Biochemist: Which surface of the target does the binder cover?

Structural biologist: It lies along an exposed strand of a mosquito (Culicidae) acylphosphatase, extending over the following loop and a neighbouring helix. All structures and effects here are computed, so each verdict comes from a prediction rather than an assay.

Biochemist: The target sequence is: MGVQDVQDHVPVQCDFEIFGQVQGCGFTKHCRDNCIALGIKGWVKNSKQGTIMGKMQGAKADVNKMVEWLSKTGSPGCKIDKAEFTNWGTLSRFAFTDFAIRF

The starting nanobody, numbered sequentially rather than by an antibody scheme, is: QVQLVESGGGSVQAGGSLRLSCAASGSNFIAPIMGWFRQAPGKEREGVAALLDPGRRTYYANSVKGRFTVSLDNAKNTVYLQMNSLKPEDTALYYCAASTRYSSRGPPFQGLDYWGQGTQVTVSA

Co-folded model of the target and the binder:
Amino acid sequence: MGVQDVQDHVPVQCDFEIFGQVQGCGFTKHCRDNCIALGIKGWVKNSKQGTIMGKMQGAKADVNKMVEWLSKTGSPGCKIDKAEFTNWGTLSRFAFTDFAIRF
Amino acid sequence: QVQLVESGGGSVQAGGSLRLSCAASGSNFIAPIMGWFRQAPGKEREGVAALLDPGRRTYYANSVKGRFTVSLDNAKNTVYLQMNSLKPEDTALYYCAASTRYSSRGPPFQGLDYWGQGTQVTVSA
Repeated sequence: MGVQDVQDHVPVQCDFEIFGQVQGCGFTKHCRDNCIALGIKGWVKNSKQGTIMGKMQGAKADVNKMVEWLSKTGSPGCKIDKAEFTNWGTLSRFAFTDFAIRF
Repeated sequence: QVQLVESGGGSVQAGGSLRLSCAASGSNFIAPIMGWFRQAPGKEREGVAALLDPGRRTYYANSVKGRFTVSLDNAKNTVYLQMNSLKPEDTALYYCAASTRYSSRGPPFQGLDYWGQGTQVTVSA
């Protein structure tokens, strides 16, 4: 068992923005449900520019699972053109207690 | 503020090996992209190898594939470049670089915001 797995539990954050045909397909609901299941805190919304955007805070391994889902899978019926992830950092404490859809 | 510090450069004969290290420091710093660049005298800086932590993907320039290996020690927040079968053409100033941005469709070496001072590698015939 490698000590390298310790970093998988480190609390991290990032911001995300998902481009494509991604609104109107339940993306924010699926994103919230997946994040809740992984213990990720933060928020997601439909932007005025037609993207899905938000912030996630959680264990590095779980956040990376969401990075993959947001980049490649998304909700049924959506088409993801690209995903952008910014403002990466580690955390000493979470700024959110839940994961919410914002409007 | 983020600081990148390279070490491990030096002189070696052709066929030899060197291992470069790049330690990243800074409060709350974590980079989804870390990579190595080099610049030989009279040439433009070129990307050598990169590691993209989400998905643990690696990239290598064609000139170094099979000879160089990039790796990450998450516990030490340190990226390494293992350079084997070194050639005189590998002589260059080697830089570590990092980005706090990641795009699912971007080129591996775009958006690098943080750079180290460089460490010299000299390979003699």

What does p.Arg101Ser + p.Tyr102Val do in the binder's CDR3 loop?

Structural biologist: The predicted effect is neutral, so the starting design stays. Ser101 rests against target Thr86 as arginine does. Val102 loses tyrosine's contact with target Val67 but keeps the backbone hydrogen bond to Phe85, while binder Thr100 gains one to target Trp88. Pairing through the backbone may explain the tolerance.

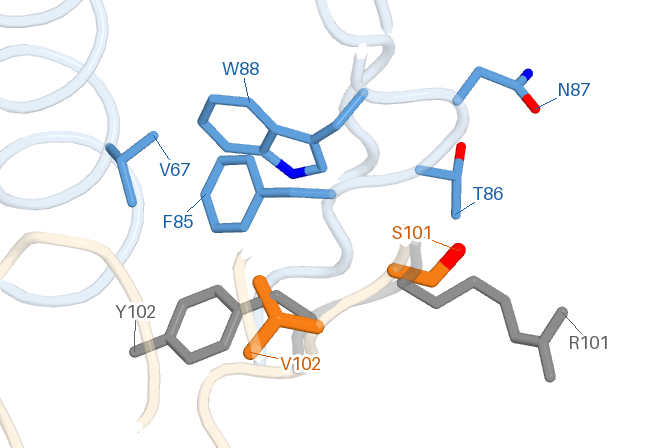
Substitutions p.Arg101Ser + p.Tyr102Val near target Val67, Phe85 and Thr86, with old side chains gray, new ones orange and target residues blue. Each close-up shows one of several predicted models, with close polar atoms joined by dashes; some don't hold up in repeat predictions, and the text doesn't count them.

Biochemist: What about p.Asn28Ser + p.Pro32Val + p.Thr100Trp + p.Arg101Val?

Structural biologist: That candidate is far less likely to bind, by the model. Originally, binder Asn28, Pro32 and Arg101 touch target Thr90, Trp88 and Thr86, respectively. Tryptophan at 100 might crowd this stretch, but the candidate cannot be placed reliably, so its contacts are unknown.

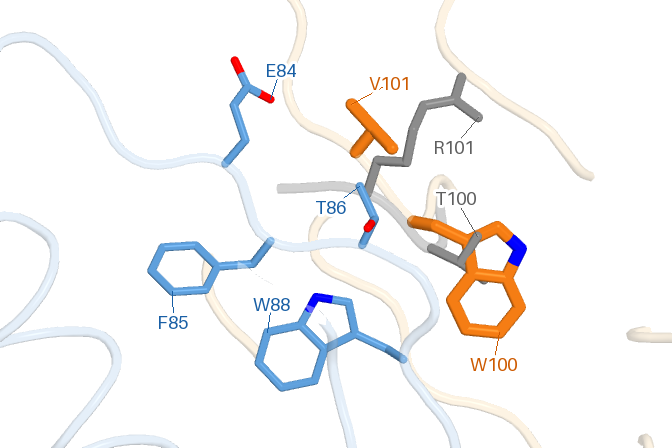
Substitutions p.Thr100Trp + p.Arg101Val, overlaid on the earlier pose, near target Thr86 and Trp88.

Biochemist: And p.Asn28Asp + p.Ile30Val + p.Asp53Glu + p.Ser104Asp?

Structural biologist: The predicted effect is negative. The set shortens binder Ile30, which nestles among target Val12, Lys60, Trp88 and Gly89, and alters binder Asp53, the salt bridge partner of Lys60. It also puts a charge where binder Ser104 bonds to target Ala83. With the new arrangement uncertain, any of these could matter.

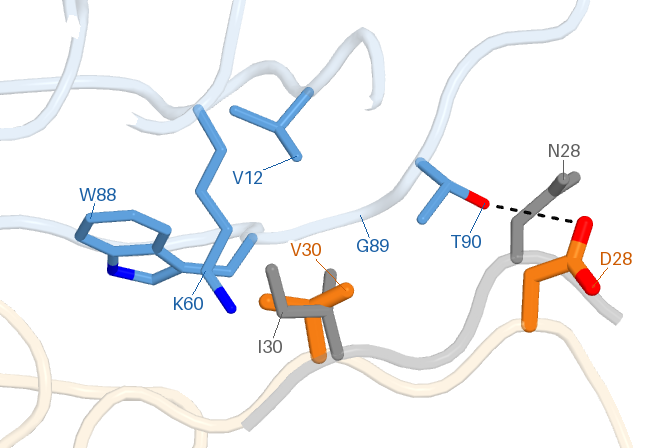
Substitutions p.Asn28Asp + p.Ile30Val beside target Val12, Lys60, Trp88 and Thr90.

Biochemist: How does p.Pro32Asp + p.Thr100Leu + p.Ser104Thr + p.Arg105Tyr fare?

Structural biologist: It is predicted to impair binding severely, and no dependable complex emerges. Aspartate may be a poor replacement for proline against the ring of target Trp88, and tyrosine may disturb the contacts binder Arg105 makes with target Asp81 and Lys82.

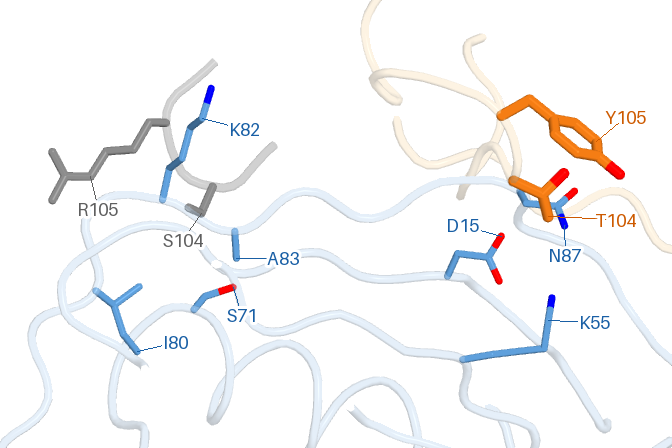
Substitutions p.Ser104Thr + p.Arg105Tyr, overlaid on the earlier pose, near target Lys82 and Ala83.

Biochemist: What happens with p.Pro32Leu + p.Asp53Tyr + p.Pro54Val + p.Ser104Thr?

Structural biologist: This is predicted to improve binding and becomes the best design so far, carrying all four substitutions forward. Leu32 keeps the contact with target Trp88. Position 54 leaves that ring, and its valine settles against Asn64, Val67 and Glu68 on the target helix, while the backbone of binder Gly55 bonds to Glu68. Thr104 retains serine's hydrogen bonds to target Ala83 and adds packing, plausibly through its extra methyl group.

There are costs: Tyr53 gives up the salt bridge to target Lys60 without finding a stable partner, and binder Asn28 and Asn74 lose their bonds to target Thr90 and Gln7. The new packing may outweigh these losses, though no single substitution can take the credit.

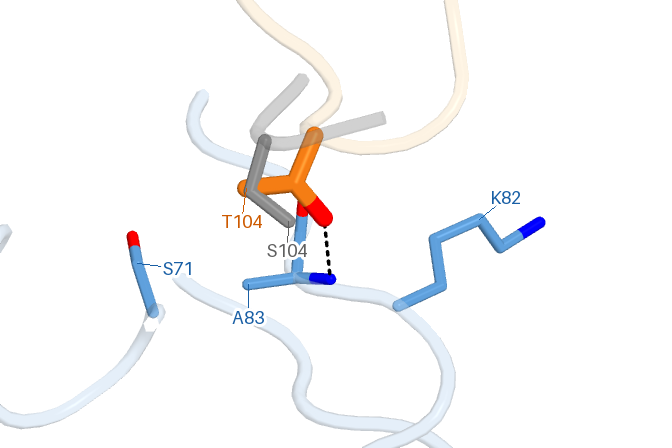
Substitution p.Ser104Thr with target Ser71, Lys82 and Ala83.

Biochemist: From there, what does p.Leu32Phe + p.Gly55Leu + p.Arg57Tyr + p.Thr104Gln do?

Structural biologist: Its predicted effect is strongly negative. Binder Gly55 and Arg57 both engage target Glu68 beforehand, and Thr104 fits against target Ala83. Bulkier residues at 55 and 104 might not fit, but the resulting geometry is too uncertain to tell.

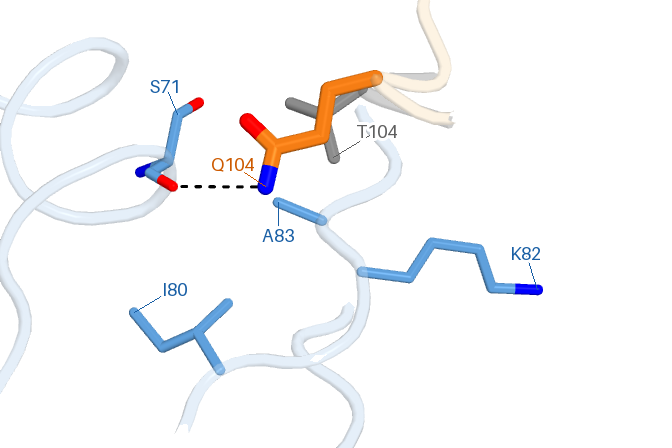
Substitution p.Thr104Gln among target Ser71, Ile80, Lys82 and Ala83.

Biochemist: And the pair p.Ala31Val + p.Ser103His?

Structural biologist: Binding becomes much less likely, by the model. Binder Ala31 only grazes target Trp88, as Ser103 does the target strand from Lys82 to Glu84. Such light contacts do not explain the drop, and there is no trustworthy new structure to consult.

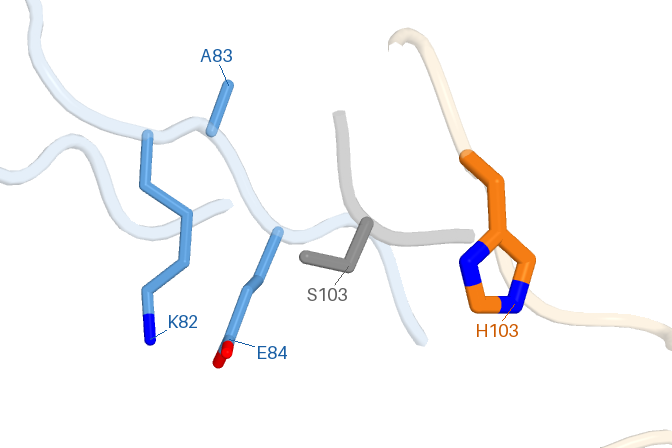
Substitution p.Ser103His, overlaid on the earlier pose, beside target Lys82, Ala83 and Glu84.

Biochemist: What about p.Leu32Ser + p.Arg101Tyr?

Structural biologist: The pair is predicted to impair binding greatly, leaving the binder's position unresolved. Serine offers less nonpolar surface than leucine to target Trp88, and a rigid ring replaces flexible arginine beside target Thr86. Either could contribute.

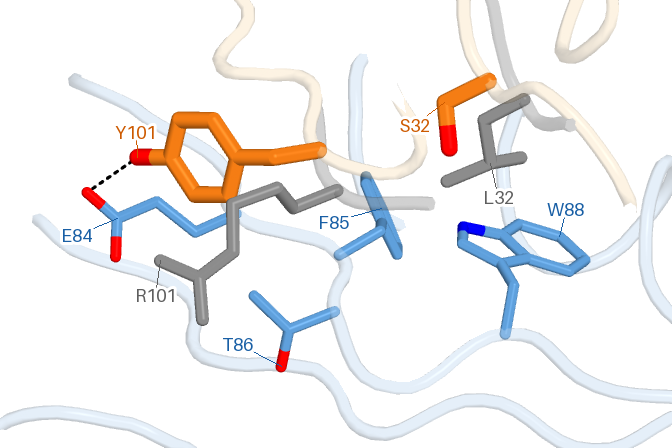
Substitutions p.Leu32Ser + p.Arg101Tyr near target Thr86 and Trp88.

Biochemist: How about p.Ala31Phe + p.Arg57His + p.Thr100Gln + p.Thr104Ile?

Structural biologist: The predicted effect is large and negative. In the best design so far, Thr100 and Thr104 pair with the backbone of target Trp88 and Ala83. Isoleucine keeps threonine's branching but lacks its hydroxyl, which may cost a hydrogen bond at 104. The new contacts cannot be assigned.

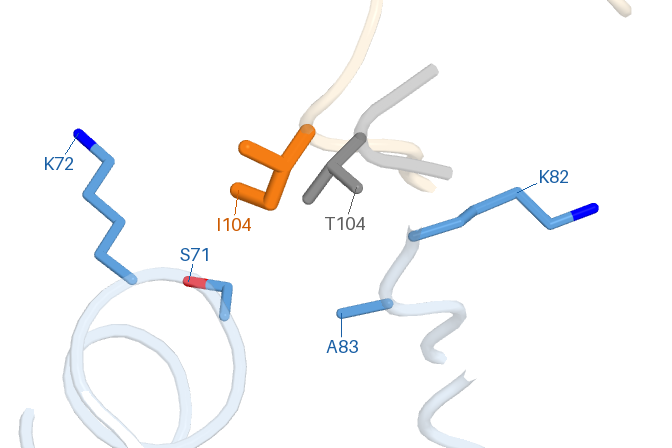
Substitution p.Thr104Ile with target Ser71, Lys72, Lys82 and Ala83.

Biochemist: What comes of p.Ile30Val + p.Tyr53Arg + p.Arg101Thr + p.Tyr102His?

Structural biologist: By the model, this candidate is far less likely to bind, and its placement is unclear. It changes binder Ile30, lying along target Trp88 to Thr90, together with the residues covering target Phe85 and Thr86. Disturbing both patches may be too much.

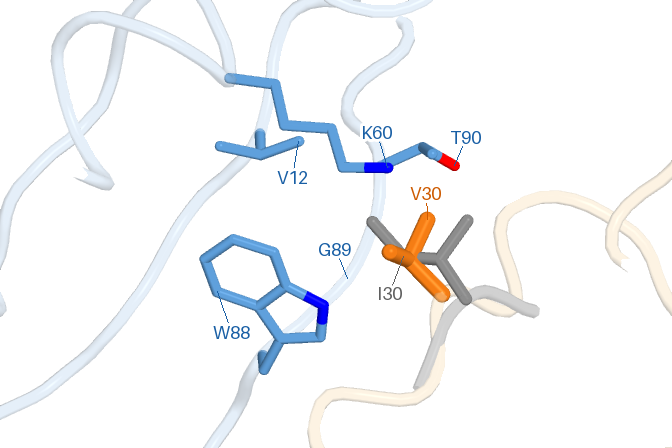
Substitution p.Ile30Val, overlaid on the earlier pose, near target Trp88, Gly89 and Thr90.

Biochemist: And p.Tyr53Gln + p.Thr100Phe?

Structural biologist: It is predicted to impair binding. Phe100 loses threonine's packing and backbone bond with target Trp88 and only brushes Thr86 and Asn87. Gln53 hardly reaches target Lys60 and Asn64. Binder Val54 gains contact with Trp88, but Gly55 loses its bond to target Glu68. A large ring at 100 may keep the two backbones from pairing.

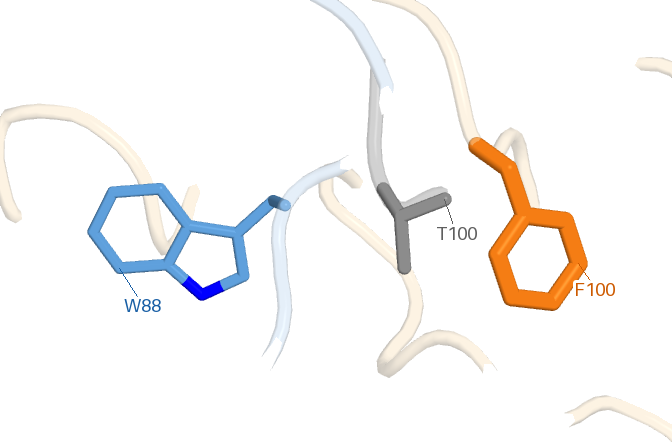
Substitution p.Thr100Phe beside target Trp88.

Biochemist: What does p.Ile30Phe + p.Val54Asp + p.Gly55Arg + p.Thr100Tyr give?

Structural biologist: A strongly negative predicted effect, with no reliable docking. Aspartate brings a negative charge to where binder Val54 meets target Val67 and the acidic Glu68, probably a poor match. Rings at 30 and 100 could also crowd target Trp88, which both original residues touch.

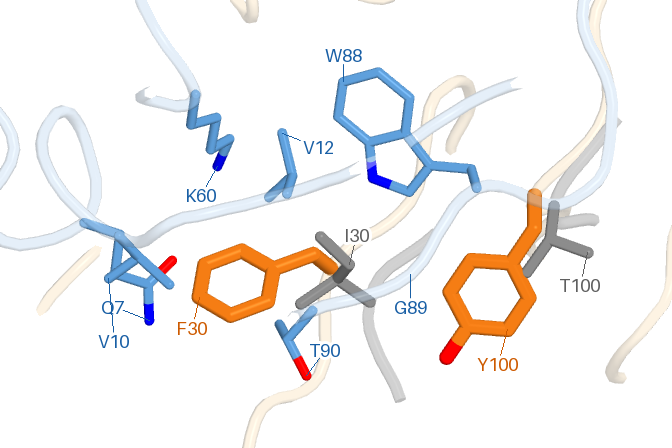
Substitutions p.Ile30Phe + p.Thr100Tyr near target Val12, Lys60 and Trp88.

Biochemist: How does p.Ile30Leu + p.Ser103Met compare?

Structural biologist: It is much less likely to bind, by the model. Leucine branches differently from isoleucine and might fit target Trp88 to Thr90 less well. Alternatively, methionine may be too long where binder Ser103 skims the target strand. The prediction is too uncertain structurally to separate these ideas.

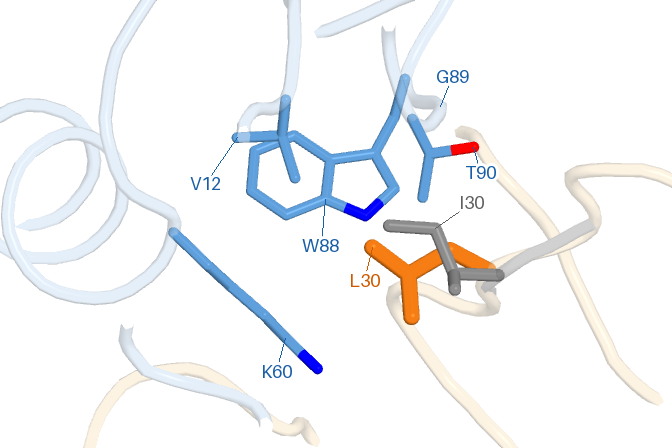
Substitution p.Ile30Leu with target Trp88, Gly89 and Thr90.

Biochemist: What about p.Gly55Thr + p.Arg57Ser?

Structural biologist: Predicted binding is essentially unchanged, and the pair is not carried forward. Thr55 leans against target Glu68 in place of glycine's backbone bond. Ser57 loses arginine's salt bridge to Glu68 but also removes a positive charge near target Lys72, so losses and gains may cancel.

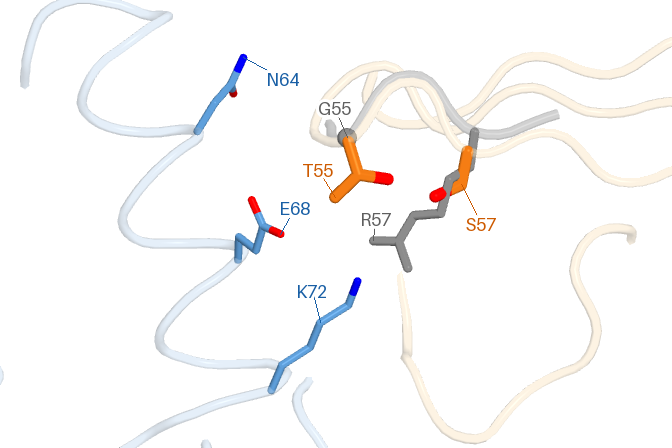
Substitutions p.Gly55Thr + p.Arg57Ser beside target Asn64, Glu68 and Lys72.

Biochemist: And p.Leu32Tyr + p.Tyr53Lys + p.Arg56Tyr + p.Ser103Arg?

Structural biologist: That set is predicted to impair binding sharply. It removes the salt bridge from binder Arg56 to target Asp8 and replaces the leucine against target Trp88. Lys53 might also be repelled by target Lys60, although no credible arrangement is available to show this.

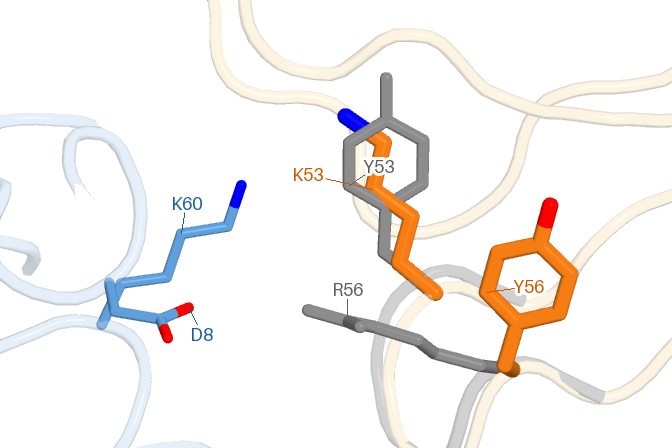
Substitutions p.Tyr53Lys + p.Arg56Tyr, overlaid on the earlier pose, near target Asp8 and Lys60.

Biochemist: What happens with p.Arg57Trp + p.Ser103Gly + p.Thr104Leu + p.Arg105Thr?

Structural biologist: The predicted effect is heavily negative, and the complex is poorly defined. Binder Thr104 and Arg105 normally hydrogen-bond to the backbone of target Ala83 and Asp81. Replacing both, next to a flexible glycine, may loosen CDR3 from the strand.

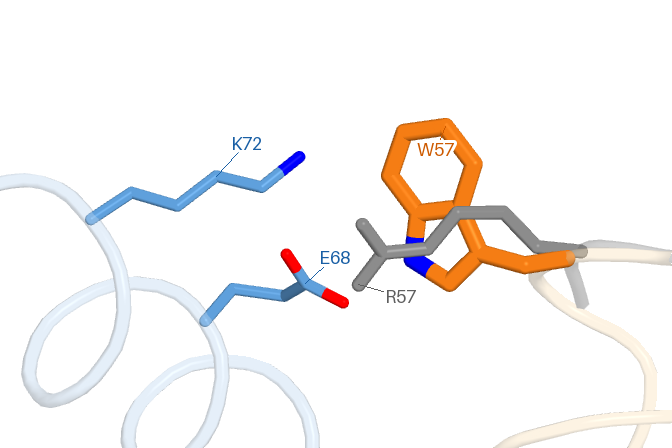
Substitution p.Arg57Trp, overlaid on the earlier pose, beside target Glu68 and Lys72.

Biochemist: How about p.Asn28Thr + p.Ala31Gly?

Structural biologist: This candidate is more likely to bind, by the model, and becomes the best design so far. Both positions stay peripheral: Thr28 grazes target Gln7 and Val10 as well as Thr90, and Gly31, like alanine, just brushes target Trp88.

The larger changes lie elsewhere. Binder Ile30 trades its packing along target Trp88 to Thr90 for a backbone hydrogen bond to Trp88, and binder Tyr53 now lies against target Lys60 and Asn64. Glycine's flexibility may let CDR1 resettle, but its effect cannot be separated from threonine's.

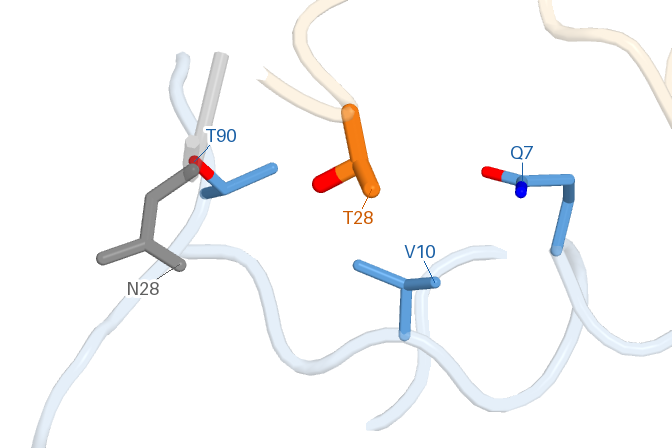
Substitution p.Asn28Thr near target Gln7, Val10 and Thr90, with the old binder overlaid on the new pose.

Biochemist: On that background, what does p.Phe29Ser + p.Gly31Met + p.Val54Ser + p.Arg57Thr do?

Structural biologist: It is predicted to impair binding severely. Serine probably covers target Asn64, Val67 and Glu68 less well than binder Val54, and the substitutions at 29 and 31 may reshape CDR1 near target Trp88. Where this candidate would sit remains uncertain.

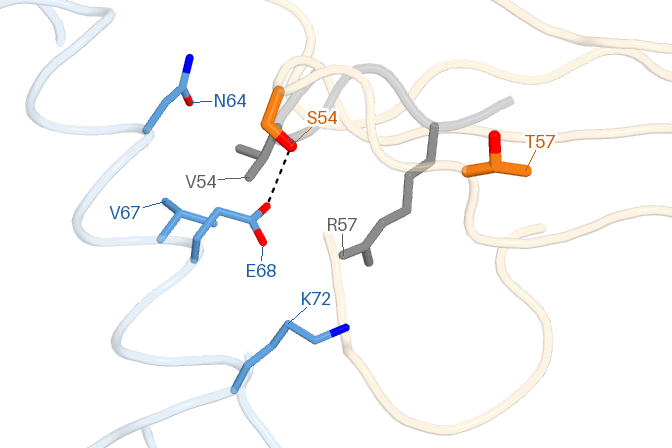
Substitutions p.Val54Ser + p.Arg57Thr with target Asn64, Val67, Glu68 and Lys72.

Biochemist: And p.Tyr53Leu + p.Val54Met + p.Tyr102Phe + p.Arg105Gln?

Structural biologist: The predicted effect is strongly negative. Leu53 loses tyrosine's packing against target Lys60, Asn64 and Trp88, plus its hydrogen bond to Asn64. Met54 touches target Asn64 and Trp88 but leaves Val67 and Glu68. Phe102 keeps only the backbone bond to target Phe85, while binder Gln105 and Thr100 lose bonds to target Asp81 and Asn87. New links from binder Arg56 to target Glu68 and binder Asn74 to target Lys60 apparently cannot compensate.

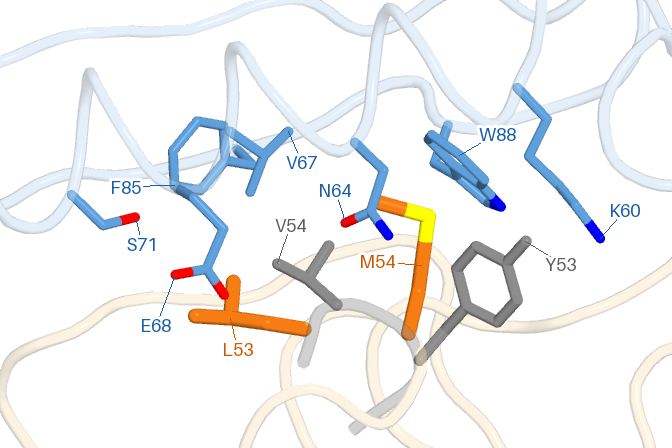
Substitutions p.Tyr53Leu + p.Val54Met among target Lys60, Asn64, Val67, Glu68 and Trp88.

Biochemist: Which design is best overall?

Structural biologist: The one carrying p.Asn28Thr + p.Ala31Gly + p.Pro32Leu + p.Asp53Tyr + p.Pro54Val + p.Ser104Thr. By the model, it is far more likely to bind than the starting nanobody, with moderate confidence in its interface.

Its sequence is: QVQLVESGGGSVQAGGSLRLSCAASGSTFIGLIMGWFRQAPGKEREGVAALLYVGRRTYYANSVKGRFTVSLDNAKNTVYLQMNSLKPEDTALYYCAASTRYSTRGPPFQGLDYWGQGTQVTVSA

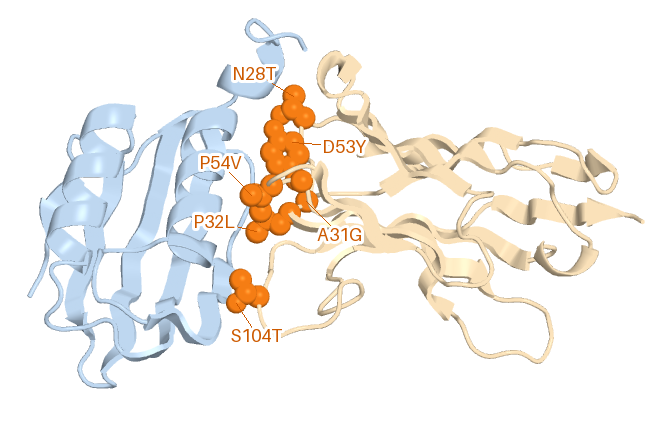
The whole final complex, with the target pale blue, the binder pale orange and side chains that differ from the start as orange spheres.

Biochemist: So what does this target want from a binder?

Structural biologist: The predictions favor a CDR3 that pairs with the target's backbone: binder Thr100 with Asn87 and Trp88, Tyr102 with Phe85, and Thr104 with Ala83, while Arg105 reaches Asp81. They also favor nonpolar Leu32 against target Trp88 and, on the target helix, compact Val54 beside Tyr53, which can both pack and hydrogen-bond. In CDR1 they favor isoleucine at 30 and a tiny residue at 31. Framework Asn74, Ala75 and Asn77 add contacts near the target's amino terminus.

Binder positions 55, 57, 101 and 102 tolerate certain small replacements. The predictions argue against larger side chains at 31, 100, 103 and 104, and against small polar or acidic ones at 32 and 54. Because every candidate combines substitutions, these preferences remain inferences. Together, they favor preserving the backbone pairing along the strand while fitting side chains closely to the helix and Trp88.